Engineer: The target is glycerol dehydratase from Eubacteriales, possibly just one domain of it: MIRNKPSIHLYHNAGDDKLIKEICAGMEEEGVPFEISAYTDSNVDSLCYEASKTSVLGVGIGIIDYLVAIQMSPLPKGKNLFQVNHPTSIQARLLGMNAARAVKRMPFKPI

The starting binder is an antibody Fv: VH: EVQLVESGGGLVQPGGSLRLSCAASGFTFSDYNMSWVRQAPGKGLEWVSLIWYDGSTNYADSVKGRFIISRDNSKNTLYLQMNSLRAEDTAVYYCARDYPPGPSNVWGQGTTVTVSS VL: DIQLTQSPSFLSASVGDRVTITCRASQGNALWLAWYQQKPGKAPKLLIYGAEYLQSGVPSRFSGSGSGTEFKLTISSLQPEDFATYYCQQDSSGSRYTFGQGTRLEIK

Modelled complex:
Amino acid sequence: MIRNKPSIHLYHNAGDDKLIKEICAGMEEEGVPFEISAYTDSNVDSLCYEASKTSVLGVGIGIIDYLVAIQMSPLPKGKNLFQVNHPTSIQARLLGMNAARAVKRMPFKPI
Amino acid sequence: EVQLVESGGGLVQPGGSLRLSCAASGFTFSDYNMSWVRQAPGKGLEWVSLIWYDGSTNYADSVKGRFIISRDNSKNTLYLQMNSLRAEDTAVYYCARDYPPGPSNVWGQGTTVTVSS
Amino acid sequence: DIQLTQSPSFLSASVGDRVTITCRASQGNALWLAWYQQKPGKAPKLLIYGAEYLQSGVPSRFSGSGSGTEFKLTISSLQPEDFATYYCQQDSSGSRYTFGQGTRLEIK
């Protein structure tokens, strides 16, 4: 165990614990590892962009309070796969599933 | 510099076996999904097999049950074991590194397999 | 599996022309739609990913567009080095690649 497992990175500033848990459950359901880190940046586009760049899987999630954005590293900053403010629990689960589906290059589920 | 170098191609009789290798350098091999893609003479590209960073595998129907993709992360090497070869398997075989996530962004130069009596 | 059909299969054009190659998918997904260039005797080279984003090092005369089930590769001013076969490609069900049949572009 000499190297971090490849994972989706989730960077958040004051992200809601229940929201994060549901997003992570979506990624777990799709079988893709994730890592969570707290930040103080107030720009969700910056958070998800940086998360996508530090992720060797090339997918990052940014959360500020209840605003969620998903970024894929080939895309320009600000060109998110998804951005949802105050997602329901069902939407949060789907966001996590779709982040994992981006890694697996699978069709997204409608959010 | 990122490089992929295939080897192990050659002439083989129908029903025979051959093992292709792809040596990777310039990147952390274990982090990437890897693919084999082939191209028969004068024909288009045909995907053969994919192996994921976690070792999971997928195969085209035309090769399932006959070809085995594998990887050795300690040697930075991708393999394709080809068994029960047929004339229609004659092609140039490329290994490719998949863009995370996305399409294949690095390709080797290919190795030629000829299946002929 | 997703079927990809390119049109035309063969195209002859002059240096300086604007050329367009179309890829139609039985089920489209722009995010996973890519374009490759292959010159004779060489490996394919990635040009466009995500239907519209230019791969690093690719000349800006190449562009991609499209959504739904129809995608296009455009060369705005054809150069002699653009003689090649072009393939579209889409990931099918997250674990299988599908390539179009190819478009051979020849310079008059």

Where does it sit?

Analyst: Mostly on target loops. These offer a nonpolar surface around L57, V59, M72, L81 and F108, along with the basic residues R3, K104 and R105. Numbering is sequential along each chain, not by an antibody scheme. Every structure and outcome here is computed, and none is measured.

Engineer: The first mutant is heavy-chain S30L/light-chain Q55E. What do those positions do?

Analyst: The serine hydrogen-bonds to target R3, while the glutamine has no lasting contact. The pair is predicted to improve binding greatly and becomes the incumbent, the design that further edits build on. The leucine lies against R3, perhaps using the nonpolar stem of the arginine. The glutamate also stays clear of the target, but neither edit can be credited alone.

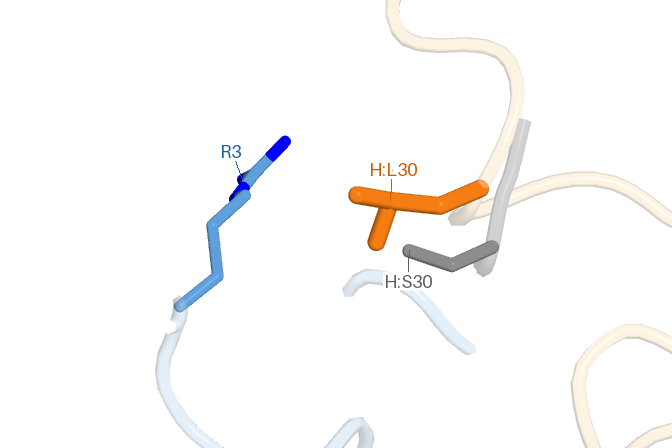
Heavy-chain S30L beside target R3, with the old side chain gray, the new one orange and the target's residues blue. Only one of the repeated predictions is pictured each time, with dashes for its possible hydrogen bonds; some don't hold up in repeat predictions, and the text doesn't count them.

Engineer: What about light-chain L31I? That leucine rests on target M72, L81 and F108.

Analyst: It comes out ahead in the prediction and is carried forward. The isoleucine keeps those neighbours and adds target L75, although light-chain G94 loses a backbone hydrogen bond to target R105. Branching closer to the backbone probably suits the shape of this hydrophobic patch.

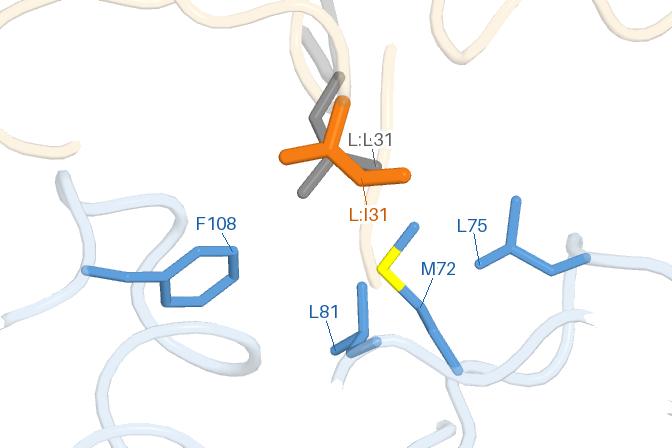
Light-chain L31I among target M72, L75, L81 and F108.

Engineer: In heavy-chain Y53G/light-chain Y97F, the first tyrosine covers target P6 and L57, and the second grazes target R105. What happens?

Analyst: Predicted binding is sharply reduced, so the incumbent stays. The mutant has no reliable placement from which to read contacts. Glycine presumably leaves the nonpolar surface uncovered, though the hydroxyl lost from the light chain may also matter.

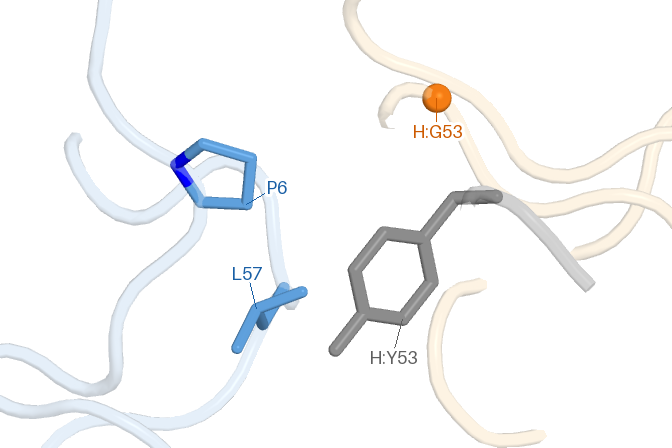
Heavy-chain Y53G with target P6 and L57.

Engineer: And heavy-chain P101L/light-chain S95R?

Analyst: The proline nestles among target G58, V59, M72, A102 and R105, and the serine hydrogen-bonds to the backbone of target K104. This mutant ranks far lower and is dropped. Its geometry is uncertain, but leucine may crowd a snug site, and arginine would bring positive charge to an already basic stretch.

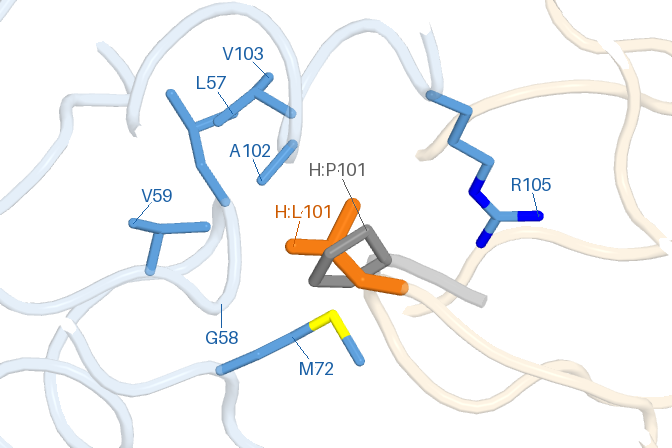
Heavy-chain P101L surrounded by target residues including G58, V59, M72, A102 and R105.

Engineer: Heavy-chain D98Q/G102Q changes two partners of target R105. The aspartate forms a salt bridge with it, and the glycine's backbone forms a hydrogen bond. How does that fare?

Analyst: It comes out far behind the incumbent in the prediction, without a dependable model of the complex. Glutamine cannot replace the aspartate's charge, and a side chain at the glycine position might distort the loop. Either could be responsible.

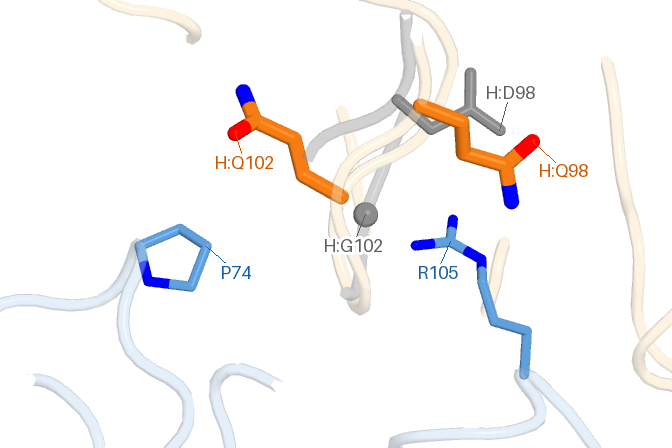
Heavy-chain D98Q/G102Q near target P74 and R105.

Engineer: What does heavy-chain P100F/light-chain W32D do?

Analyst: The proline's backbone hydrogen-bonds to target S73. The tryptophan lies across target M72, A102 and R105 and hydrogen-bonds to the backbone of M106. Replacing both is predicted to impair binding severely, and neither edit is kept. No clear binding mode emerges. Aspartate probably cannot fill the space left by the indole ring, while phenylalanine may crowd or loosen the heavy-chain loop.

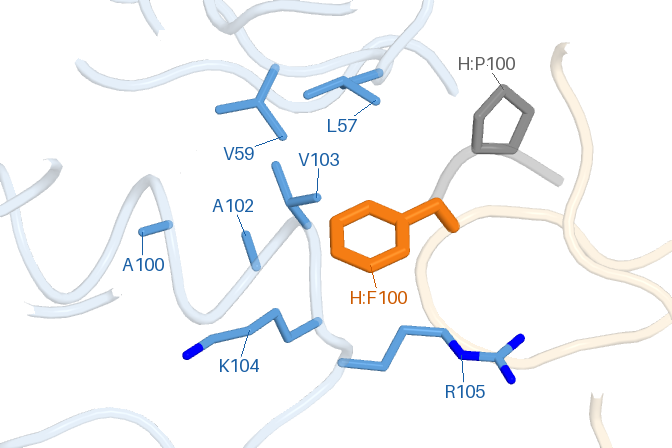
Heavy-chain P100F laid onto the earlier design's pose, with target residues including L57, V59, V103 and R105.

Engineer: Heavy-chain L50I alters a leucine that only brushes target R105. Does it matter?

Analyst: Predicted binding is essentially unchanged, and the incumbent keeps its leucine. Isoleucine makes the same glancing contact, which suggests that the target has little chance to distinguish the two.

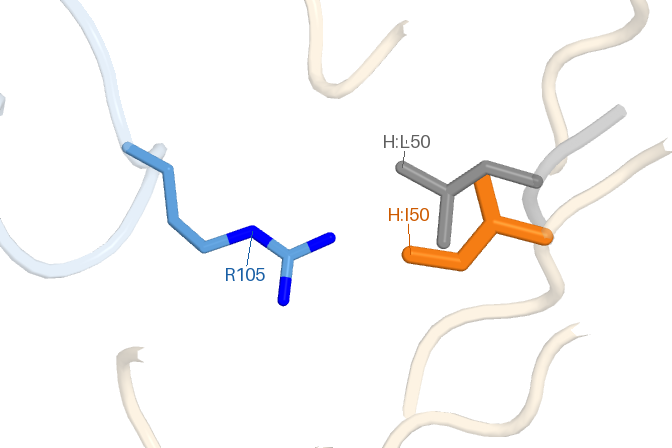
Heavy-chain L50I next to target R105.

Engineer: How about heavy-chain L30I/light-chain Y53S? The leucine leans on target R3, and the tyrosine on target L75, P76 and K79.

Analyst: The mutant ranks far below the incumbent, and its position on the target is unresolved. Serine is likely too small to span the surface that the ring covers, but the change of branching beside R3 could contribute too.

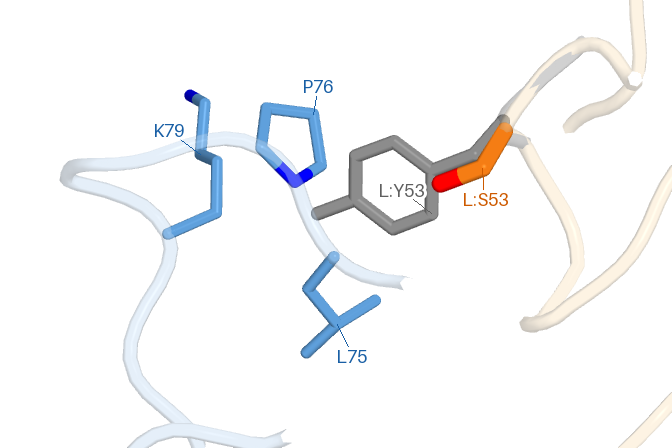
Light-chain Y53S laid onto the earlier design's pose, with target L75, P76 and K79.

Engineer: What changes with heavy-chain D31N/light-chain N29S?

Analyst: The aspartate forms a salt bridge with target R3 and touches target V56, while light-chain N29 skims target P107 and F108. Predicted binding is reduced, so the pair is set aside. The new heavy-chain asparagine keeps V56 but loses the salt bridge, and the serine makes no stable contact. Elsewhere, light-chain Y49 picks up target L75. The lost charge pairing is a plausible cause, though this mutant does not isolate it.

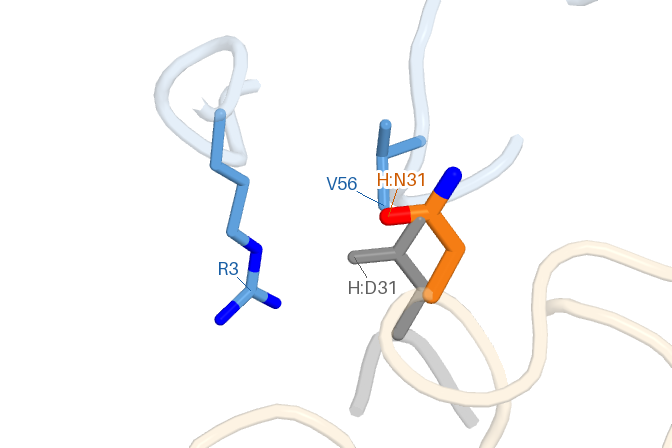
Heavy-chain D31N with target R3 and V56.

Engineer: Heavy-chain D98N/light-chain S95D involves the salt bridge to target R105 and the hydrogen bond to the backbone of target K104. What is the result?

Analyst: It falls far behind in the prediction, and the incumbent holds. The new contacts cannot be trusted. Asparagine has the shape of aspartate without its charge, and an acid added on the light chain apparently does not compensate. That acid might itself sit poorly against the target backbone.

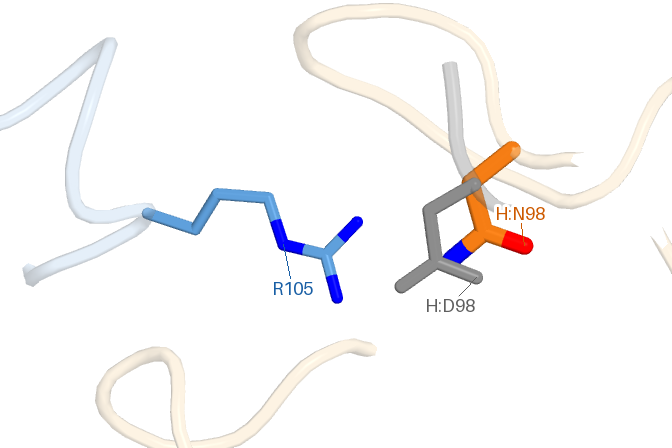
Heavy-chain D98N beside target R105.

Engineer: And heavy-chain D98G alone, at that same salt bridge?

Analyst: This edit is predicted to impair binding heavily and is rejected. The antibody again has no well-defined placement. Here the loss belongs to one position, and since the mutants carrying glutamine and asparagine also fall, the likely requirement is a negative charge facing target R105.

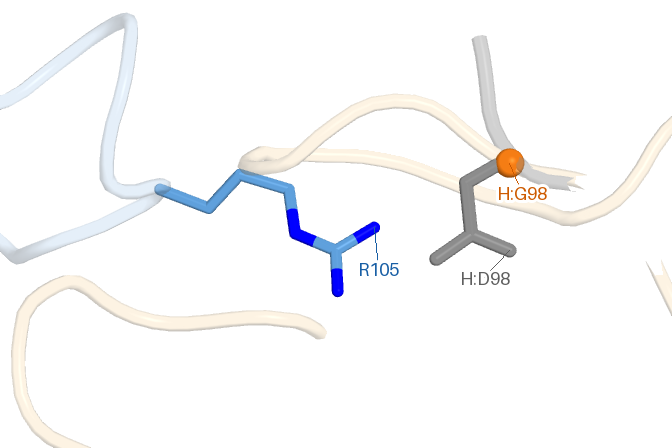
Heavy-chain D98G laid onto the earlier design's pose, with target R105.

Engineer: Take heavy-chain L30S/light-chain I31A. The leucine contacts target R3, and the isoleucine contacts target M72, L75, L81 and F108. Where does it rank?

Analyst: Far lower than the incumbent, with no convincing arrangement of the complex. Alanine probably leaves the hydrophobic patch underfilled. The return to serine also undoes part of the first mutant, so the two effects cannot be separated.

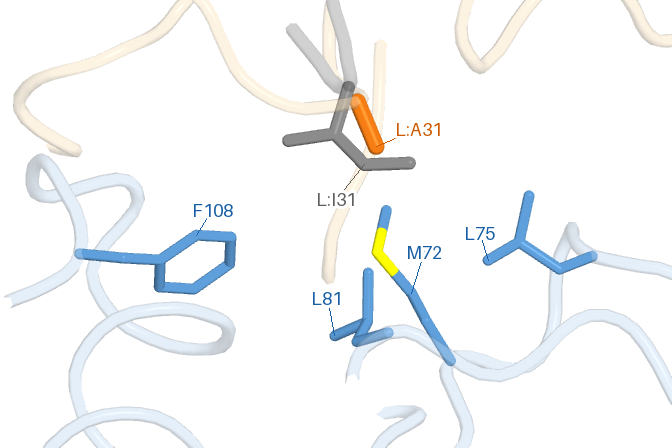
Light-chain I31A among target M72, L75, L81 and F108.

Engineer: What about light-chain I31V/Y49I?

Analyst: The isoleucine sits on that same patch. The tyrosine, a framework residue, lies against target P74 and hydrogen-bonds to its backbone. Predicted binding is improved, and this mutant becomes the incumbent. Valine retains target M72, L81 and F108 but gives up L75. The new isoleucine touches P74 without the hydrogen bond, and light-chain W32 gains contact with target F108. The light chain may settle more comfortably, but the contacts do not clearly explain the gain or show which edit supplies it.

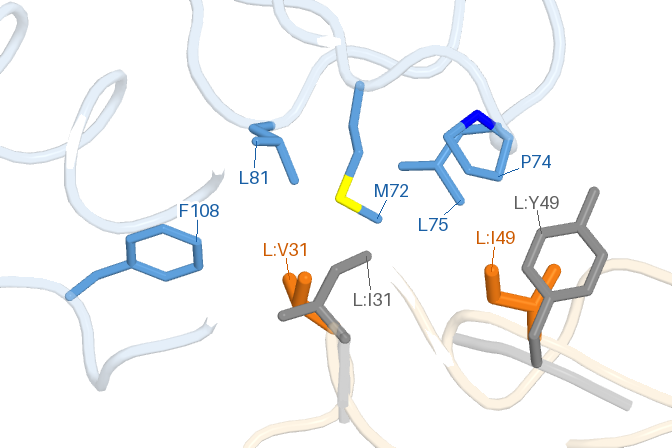
Light-chain I31V/Y49I with target M72, P74, L75, L81 and F108.

Engineer: Heavy-chain Y53D/light-chain I49L replaces the ring on target P6 and L57 and the isoleucine on target P74. How does it compare?

Analyst: It comes out far behind in the prediction and is discarded, with its docking left in doubt. A carboxylate is probably a poor match for proline and leucine, although the altered shape against P74 may share the blame.

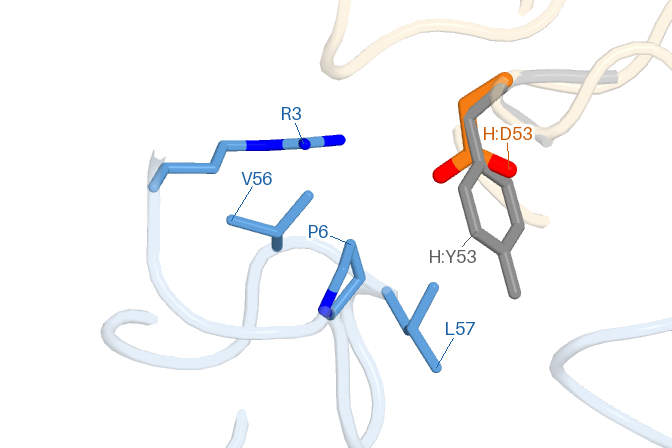
Heavy-chain Y53D laid onto the earlier design's pose, with target R3, P6, V56 and L57.

Engineer: What does heavy-chain D31G do? That aspartate pairs with target R3 and touches target V56.

Analyst: It ranks lower, so the aspartate stays. Glycine loses the salt bridge and keeps only a faint contact with V56. Together with the earlier asparagine mutant, this suggests that the charge helps here, though less than at heavy-chain D98.

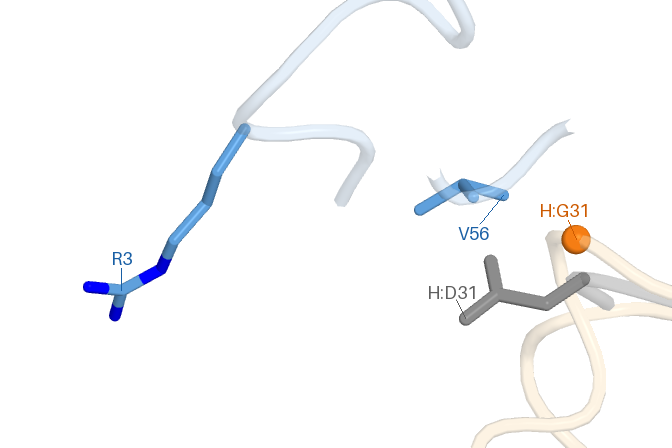
Heavy-chain D31G near target R3 and V56.

Engineer: And heavy-chain Y53W/P101S?

Analyst: The tyrosine covers target P6 and L57, and the proline fits among target G58, V59, M72, A102 and R105. Predicted binding is greatly reduced, leaving the incumbent in place. The modelled complex is too uncertain to give contacts. Tryptophan may be too bulky, or serine too polar and flexible for the proline's niche.

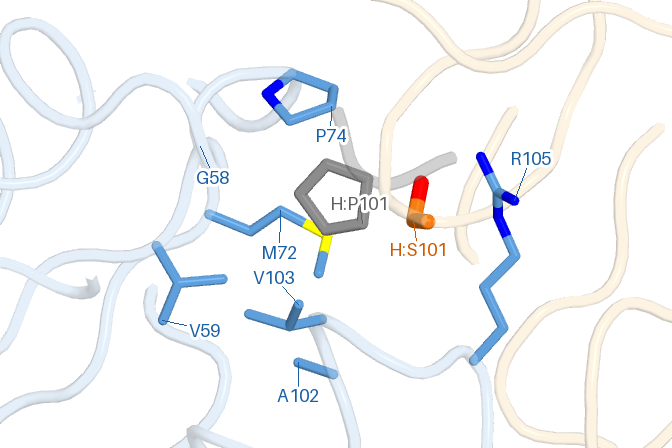
Heavy-chain P101S with target residues including G58, V59, M72, A102 and R105.

Engineer: Heavy-chain W52A changes a tryptophan that lies along target K104 and R105. What follows?

Analyst: The edit is predicted to impair binding substantially and is not kept. Alanine has no persistent contact with the target. The broad ring probably supports the long stems of those basic side chains, which a methyl group cannot reach.

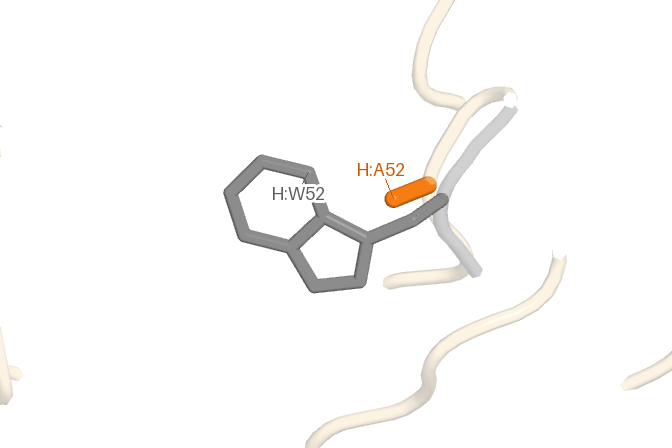
Heavy-chain W52A, with the old binder laid onto the new pose.

Engineer: Which design is best overall?

Analyst: The incumbent, carrying heavy-chain S30L and light-chain L31V/Y49I/Q55E. It ranks far higher than the start in predicted binding, and its interface is modelled with confidence.

Its sequence is: VH: EVQLVESGGGLVQPGGSLRLSCAASGFTFLDYNMSWVRQAPGKGLEWVSLIWYDGSTNYADSVKGRFIISRDNSKNTLYLQMNSLRAEDTAVYYCARDYPPGPSNVWGQGTTVTVSS VL: DIQLTQSPSFLSASVGDRVTITCRASQGNAVWLAWYQQKPGKAPKLLIIGAEYLESGVPSRFSGSGSGTEFKLTISSLQPEDFATYYCQQDSSGSRYTFGQGTRLEIK

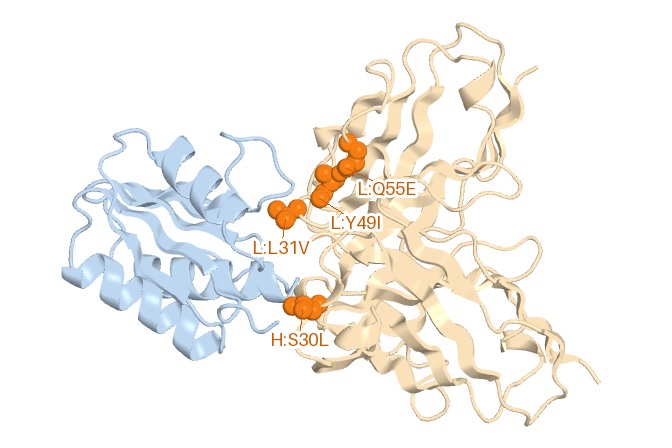
The whole final complex, with the target pale blue, the binder pale orange and the side chains that differ from the start as orange spheres.

Engineer: So what does this target want from a binder?

Analyst: The predictions favor acids and aromatic rings around target R105. Heavy-chain D98 and W52 have the clearest support, since editing either alone is very costly. Light-chain W32, D91 and Y97 also surround that arginine, though their separate contributions are untested. At target R3, the predictions favor an acid at heavy-chain 31, with leucine beside it at 30 in the best design.

On the nonpolar surface, they favor keeping heavy-chain P100 and P101 and the tyrosine at position 53 of each chain, although that evidence comes from paired edits. Light-chain 31 appears to suit a beta-branched hydrophobic residue against target M72, L81 and F108, and light-chain 49 can be isoleucine when 31 is valine.

The changes to avoid, on these predictions, are neutralizing the acids that face the target's arginines, shrinking the interface aromatics, replacing those prolines, and putting tiny or charged side chains against the hydrophobic patches.